# Mutating a minibinder against an SMI1/KNR4 family protein

Our target is an SMI1/KNR4 family protein from Actinomycetes: MSEFAELVGMSEAEVREVASDQSVSSMPSRYVEFLRLMGKAAGALLVGTDAFYPGILGLKRDGLELVTGSGLDGLVPSDVIVFAMHQGYQVYWMSSELSDDPPVYMYQEGDKGVSREWKSFTDFLRYELSKTV

Our starting design is a helical minibinder of 64 residues: MSDEELLERRFKRHIKRVKRRGNAEAYFRVFLKDMREDFSEEVFEEFKENHPELIEELIELLRR

This is the structural model for those sequences.
Amino acid sequence: MSEFAELVGMSEAEVREVASDQSVSSMPSRYVEFLRLMGKAAGALLVGTDAFYPGILGLKRDGLELVTGSGLDGLVPSDVIVFAMHQGYQVYWMSSELSDDPPVYMYQEGDKGVSREWKSFTDFLRYELSKTV
Amino acid sequence: MSDEELLERRFKRHIKRVKRRGNAEAYFRVFLKDMREDFSEEVFEEFKENHPELIEELIELLRR
Repeated sequence: MSEFAELVGMSEAEVREVASDQSVSSMPSRYVEFLRLMGKAAGALLVGTDAFYPGILGLKRDGLELVTGSGLDGLVPSDVIVFAMHQGYQVYWMSSELSDDPPVYMYQEGDKGVSREWKSFTDFLRYELSKTV
Repeated sequence: MSDEELLERRFKRHIKRVKRRGNAEAYFRVFLKDMREDFSEEVFEEFKENHPELIEELIELLRR
């Protein structure tokens, strides 16, 4: 089995489709760069995590259902981007409009509030890259 | 919640995601690695005894 995959990005139209699916008017520029460069495939990065097109469509509904089903209504604001879910039990989100590179939050089923945070989307990506070794 | 119950819940979540994917082999390998890191071998044996139906369901999904 191949140990490597090529980076495959999304078109501008596909990025707009994601924004529409997330019900946001805009998305952080660093996230848009991620989607344009590797939004369909990113090698070993985020393997095992639902973060790629077209599987990313519907994640906001799924992520909010996880949080609500855990009794934590309001933990995740409605105006965020739910950009990843790991194996269905961790949900990741960030603000759609706070900054070009906003903080990332994660909730893991079973916890009573935010399980982890990163200072920015790019810090989150660095963390995930460090795990591929 | 006991470790076996948590593992059962994780398997159910994983299966739900696998149903939505076209190619789940790498996704599944990551899941097993994560679960082996989080749970003891004794918990896995208990889970396999209690929920052979979940294991069979996942095997069928991966054969697609």

The site on the target includes the acidic residues Asp50, Asp62 and Glu109, a loop patch at Val47 and Gly48, and the stretch from His86 to Gln90. The binder's first helix and the loop after it bring arginines to the acids, while its second helix lies against Val47, Gly48, Gln87 and Tyr89.

Nothing here is measured: every structure and every effect on binding is a model's prediction. Each variant is built on the best design so far, the incumbent, and compared with it. Mutations are always in the binder.

## Leu62Ile

We begin in the binder's fourth helix, where Leu62 has no steady contact with the target. Against the incumbent, Leu62Ile is predicted to bind far more weakly. Isoleucine makes no steady contact either. Elsewhere, binder Arg17 loses its salt bridge to target Asp62 and binder Tyr27 loosens its hold, though other contacts form. Nothing local explains so large a drop, and we keep leucine.

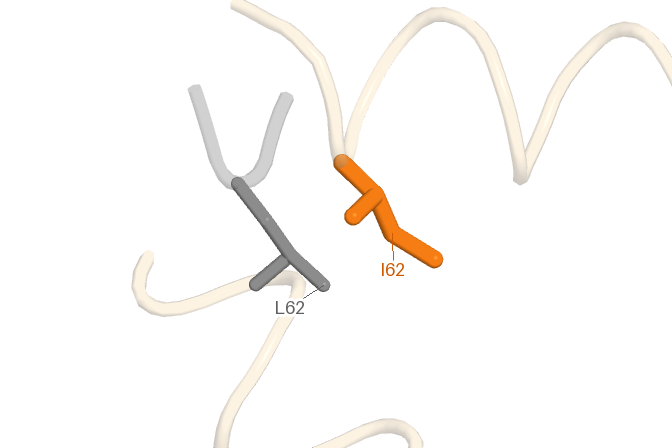
Leu62Ile, with the old side chain gray and the new one orange; target residues, blue in these close-ups, are too distant to appear here. The close-ups each come from a single predicted structure, whose polar contacts are dashed; the text goes by what most predictions agree on, which may be fewer bonds.

## Asp38Met

Asp38, in the second helix, only grazes target Tyr89. Introduce Asp38Met and you get a predicted decline in binding. Methionine does pack against Tyr89, but binder Tyr27 and Val30 lose their packing on target Asp50 and Val47. Those losses may outweigh the gain, and the incumbent stays.

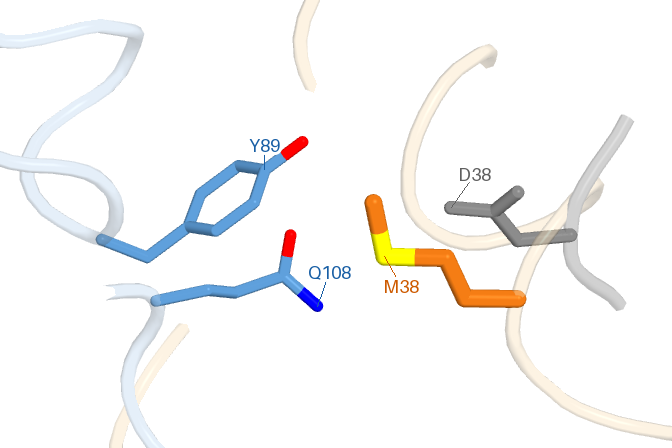
Asp38Met beside target Tyr89 and Gln108.

## Arg10Phe and Gly22Lys

Arg10, in the first helix, rests on target Tyr89, while loop residue Gly22 has no steady partner. This variant comes out as affinity-enhancing in the model and becomes the incumbent. Phe10 lies against target Tyr89, Gln108 and Glu109, and binder Phe31 now reaches Tyr89 too; Lys22 makes no steady contact. An aromatic ring plausibly covers this surface better than a flexible arginine, but neither mutation is tested alone.

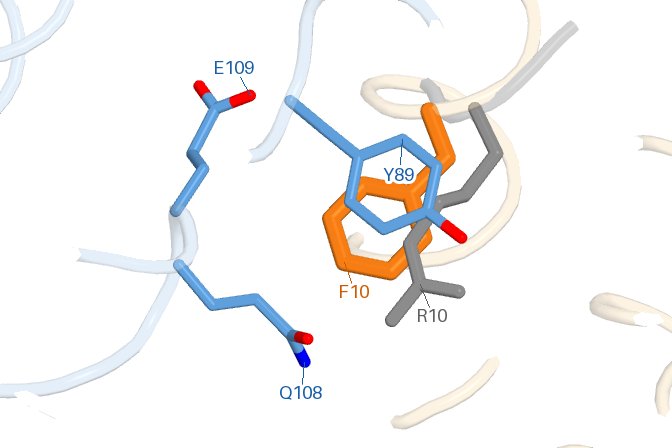
Arg10Phe with target Tyr89, Gln108 and Glu109.

## Asp38Met alongside Phe10 and Lys22

In this incumbent, Asp38 has no steady target contact. So, Asp38Met versus the incumbent: the variant is predicted to bind tighter, and we carry it forward. Met38 packs on target Tyr89, and binder Asp34 gains a hydrogen bond to that tyrosine. The mutation that hurt earlier now helps, perhaps because the neighboring Phe10 changes the surroundings of Tyr89, and this time no packing is lost elsewhere.

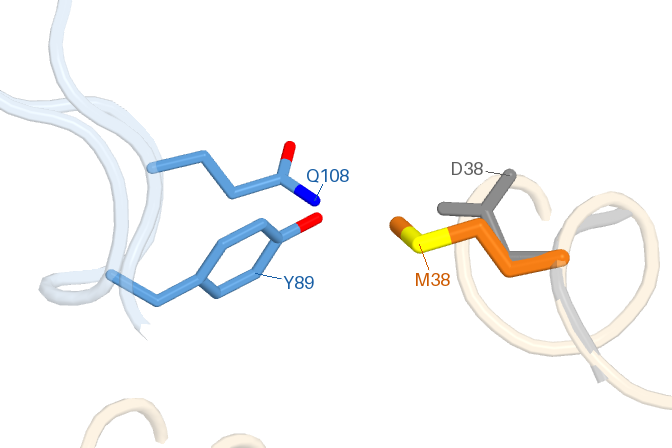
Asp38Met near target Tyr89 and Gln108.

## Tyr27Phe and Phe44Leu

Tyr27, in the second helix, packs on target Gly48, Asp50 and Gln87, hydrogen-bonds to Asp50 and makes a backbone hydrogen bond with Gln87. Phe44, in the third helix, has no steady target contact. Make both mutations and predicted binding improves, giving us a new incumbent.

Phe27 keeps its Gly48 and Gln87 contacts but gives up Asp50, and binder Met38 eases off target Tyr89. Leu44 stays clear of the target. The tyrosine hydroxyl seems dispensable, perhaps because binder Arg17 and Arg21 already pair with Asp50, but the gain could come from either mutation.

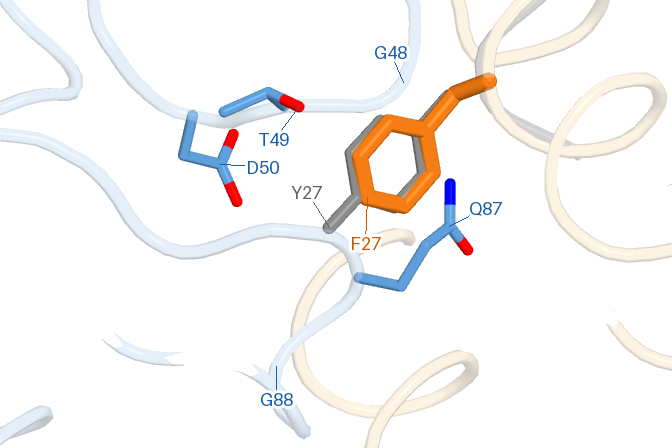
Tyr27Phe among target Gly48, Asp50 and Gln87.

## Leu6Tyr and Arg17Ile

Both positions are in the first helix. Leu6 brushes target Glu109 and Gly110; Arg17 forms salt bridges with Asp50 and Asp62 and packs on Gly88. The model marks this variant as sharply affinity-lowering, so we discard it. Tyr6 hydrogen-bonds to Glu109, but binder Arg9 and Phe10 lose their packing there. Ile17 hardly reaches the target and cannot pair with an acid. The missing salt bridges are a likely cause, though Tyr6 may contribute.

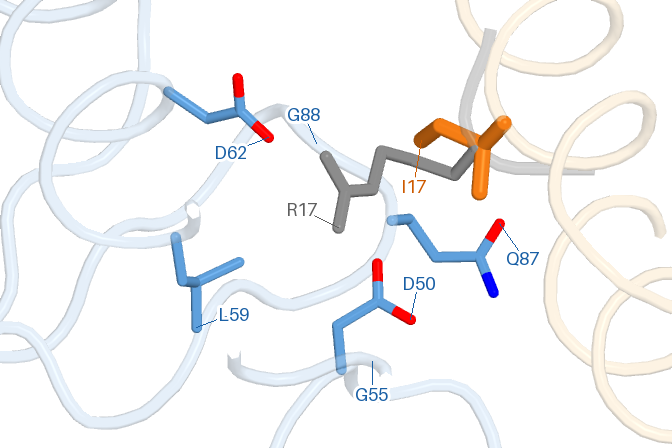
Arg17Ile facing target Asp50, Asp62, Gln87 and Gly88.

## Ala26Met and Met38Thr

In the second helix, Ala26 lightly touches target Val47, and Met38 skims Tyr89, Gln90 and Gln108. Compared with the incumbent, this pair is expected to bind more weakly, and neither is kept. Met26 still only brushes Val47, while Thr38 has no steady contact. Threonine is short and branches close to the backbone, so it may cost both reach and helix stability, but we cannot separate the two mutations.

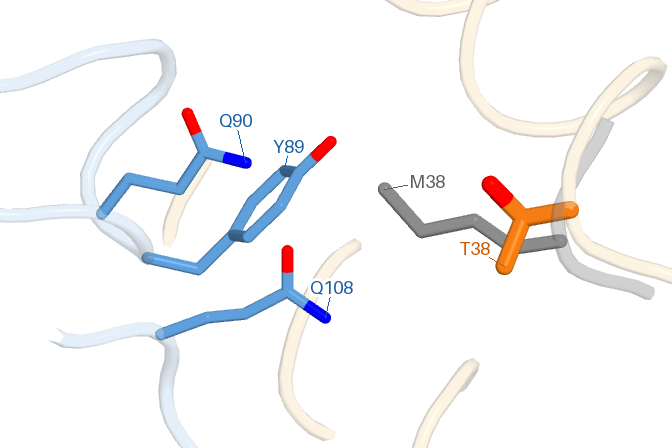
Met38Thr with target Tyr89, Gln90 and Gln108.

## Arg13Ser

Arg13, in the first helix, packs on target Gly88 and Tyr89 and forms a salt bridge with Glu109. Introduce Arg13Ser and computed binding declines. Serine retains the packing and hydrogen-bonds to Glu109, and binder His14 gains a backbone hydrogen bond with target Gln87. A neutral hydroxyl is probably a poor substitute for a positive charge here, and arginine stays.

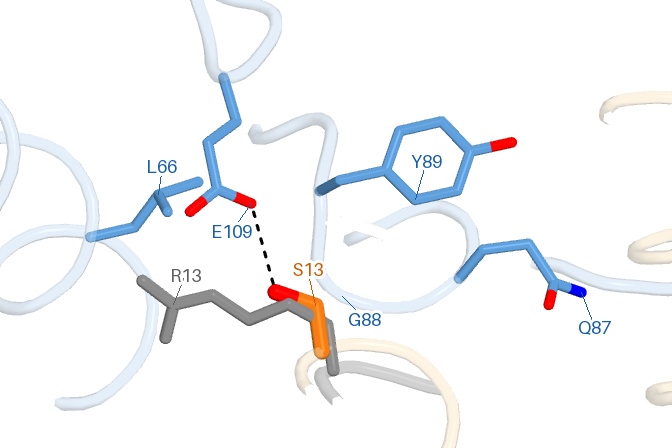
Arg13Ser beside target Gly88, Tyr89 and Glu109.

## Val30Ile

Val30, in the second helix, sits on target Val47 and Gly48. Val30Ile is predicted to be roughly affinity-preserving. Isoleucine covers the same residues, suggesting that this patch accepts an extra carbon without rewarding it. The incumbent keeps valine.

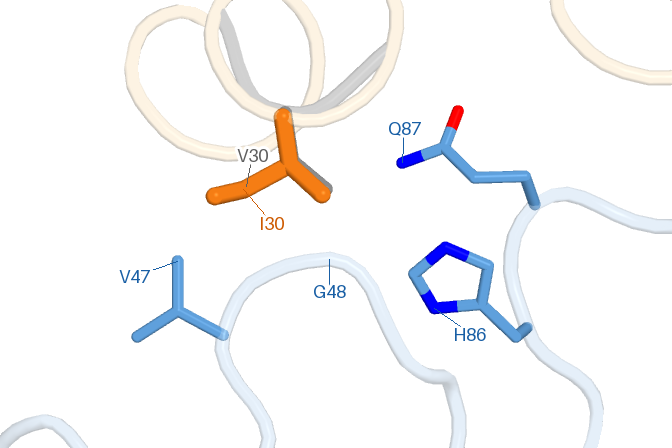
Val30Ile against target Val47 and Gly48.

## Arg13Ser and Phe31Met

Here the mutation of Arg13, partner of target Glu109, joins one at Phe31, which packs from the second helix onto target Gln87 and Tyr89. Versus the incumbent, the variant is predicted to bind far more weakly and is dropped. The model finds no reliable placement for it, so we cannot read new contacts. Serine alone does less damage, which suggests that the Phe31 ring matters, at least once Arg13 is gone.

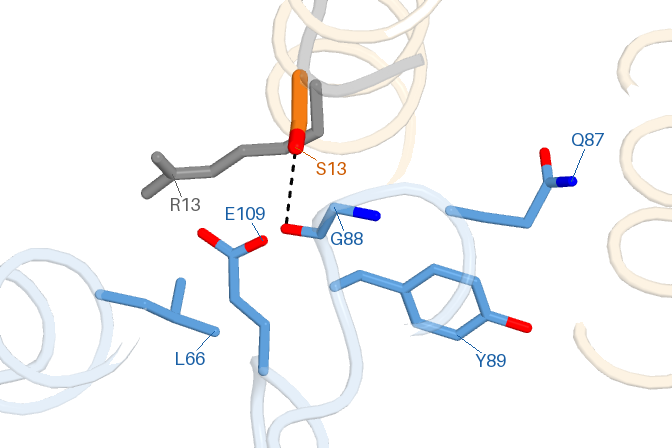
Arg13Ser, paired here with Phe31Met, near target Gly88, Tyr89 and Glu109.

## Lys48Val and Leu62Ile

Binder Lys48 and Leu62 lie in the third and fourth helices, neither in steady contact with the target. Introduce both mutations and you get essentially no shift in predicted binding, so the incumbent stands. The new side chains also stay off the target. The earlier penalty for Leu62Ile therefore seems to depend on the surrounding sequence, in a way the contacts do not explain.

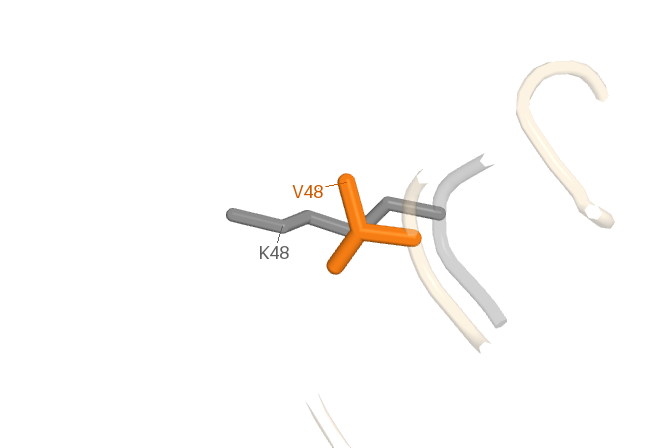
Lys48Val, with no target residue near enough to draw.

## Ala26Glu and Glu46Lys

Ala26 just reaches target Val47, and Glu46, in the third helix, has no steady target partner. The model rates the pair as about affinity-preserving, and we adopt neither. Glu26 packs on Val47, presumably through its carbon stem, while Lys46 remains away from the target. The added contact brings no evident benefit.

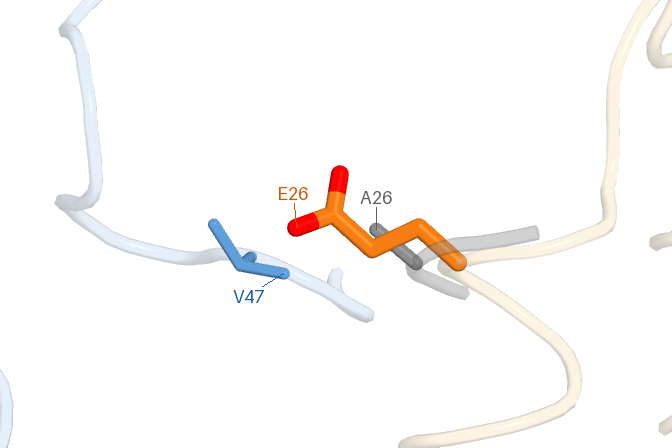
Ala26Glu next to target Val47.

## Leu6Ala and Asp34Glu

Leu6 grazes target Glu109 and Gly110, while Asp34, in the second helix, hydrogen-bonds to His86 and Tyr89. Set against the incumbent, this variant is expected to bind much more weakly, and we leave it behind.

Glu34 keeps both hydrogen bonds and adds packing on His86, but Ala6 loses touch with the target. Binder Phe10 slips off target Gln108 and Glu109, and binder Arg13 off target Tyr89. The longer acid may shift the binder, or alanine may leave the first helix less supported.

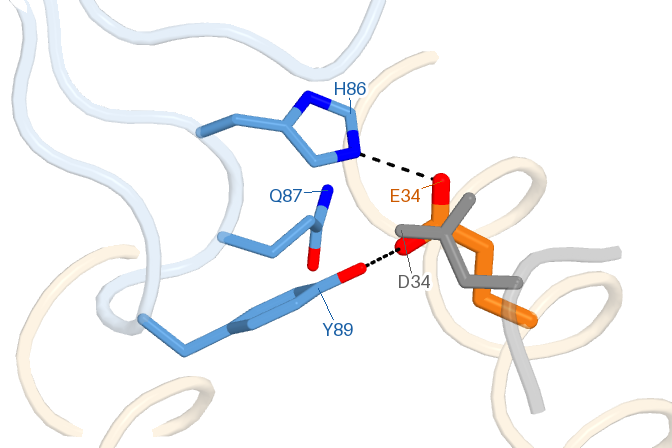
Asp34Glu with target His86, Gln87 and Tyr89.

## Arg9Glu and Arg17Leu

In the first helix, Arg9 packs and forms a salt bridge with target Glu109, while Arg17 pairs with Asp50 and Asp62. Introduce these mutations and predicted binding falls steeply; both arginines stay. Glu9 puts a negative charge beside Glu109. Leu17 packs on target Gln87 but makes no salt bridge, and binder Arg20 also loses target Asp62. Repulsion and lost charge pairing probably both count.

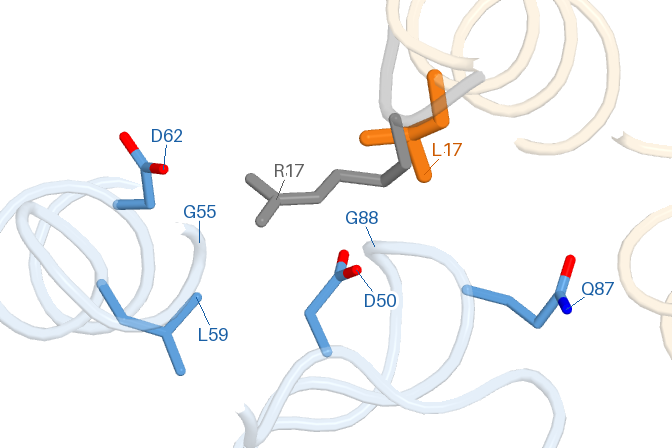
Arg17Leu opposite target Asp50, Asp62 and Gln87.

## Arg20Lys

Arg20, late in the first helix, forms a salt bridge with target Asp62. Arg20Lys is computed to be broadly affinity-preserving. Lysine keeps that bridge, and binder Lys16 gains one with target Glu65. Either positive side chain appears to serve, and the incumbent is unchanged.

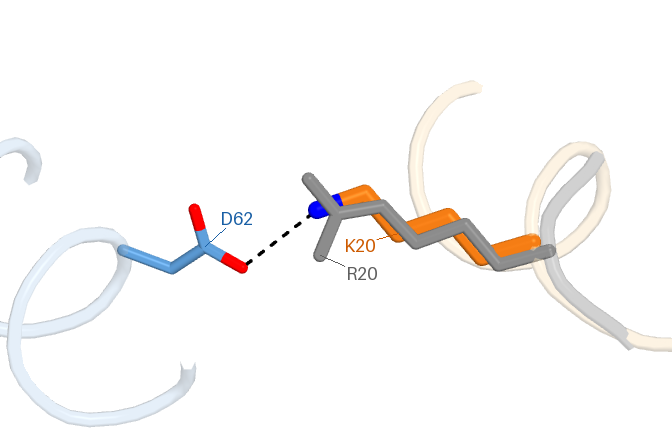
Arg20Lys with target Asp62.

## Met38Lys

Met38 makes only glancing contact with target Tyr89, Gln90 and Gln108. So, Met38Lys versus the incumbent: they are predicted to bind about the same, and methionine stays. Lysine packs on Tyr89 and hydrogen-bonds to Gln108. Its long carbon chain may stand in for methionine's, with the polar tip adding no clear advantage.

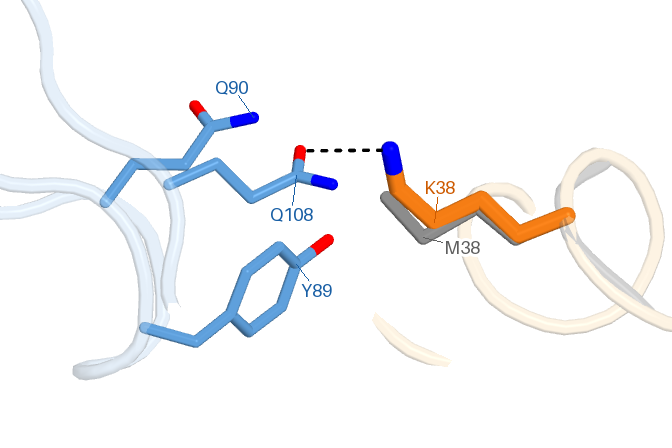
Met38Lys beside target Tyr89, Gln90 and Gln108.

## Ala26Glu

Now Ala26, which brushes target Val47, is mutated by itself. Introduce Ala26Glu and the model shows no real shift in binding. Glutamate again packs on Val47, and binder Arg13, Lys16 and Met38 pick up contacts as well. More contacts need not mean tighter predicted binding, and we keep alanine.

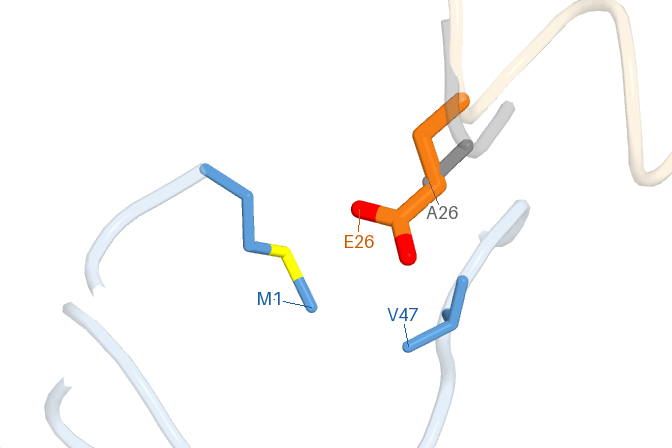
Ala26Glu near target Met1 and Val47.

## What the target wants from a binder

The best design carries Arg10Phe, Gly22Lys, Tyr27Phe, Asp38Met and Phe44Leu. It has a confidently modelled interface and is predicted to bind far better than the start.

Its sequence is: MSDEELLERFFKRHIKRVKRRKNAEAFFRVFLKDMREMFSEEVLEEFKENHPELIEELIELLRR

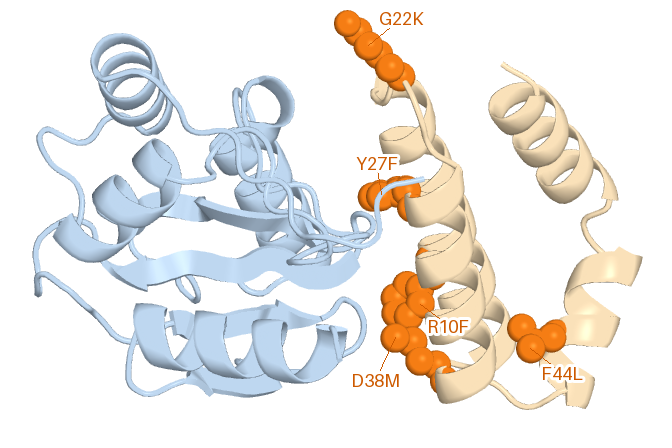
The final complex, with the target pale blue, the binder pale orange and side chains that differ from the start as orange spheres.

The predictions favor positive side chains facing the target's acids: binder Arg9 and Arg13 at Glu109, Arg17 between Asp50 and Asp62, Arg21 at Asp50, and arginine or lysine at position 20 for Asp62.

They also favor nonpolar cover over the target's Gln87 to Tyr89 stretch, supplied by binder Phe10, Phe27, Phe31 and Met35, with valine or isoleucine at position 30 over target Val47 and Gly48. Binder His14 and Asp34 add hydrogen bonds, although His14, Arg21 and Met35 are never varied. With Phe10 and Lys22 present, position 38 does well with a long chain, methionine or lysine.

The predictions argue against serine at binder position 13, especially together with loss of the Phe31 ring. Variants that put an aliphatic residue at 17, put an acid at 9, replace Leu6 or lengthen Asp34 also fare much worse, but those mutations come in pairs, so each is a suspect rather than a demonstrated cause.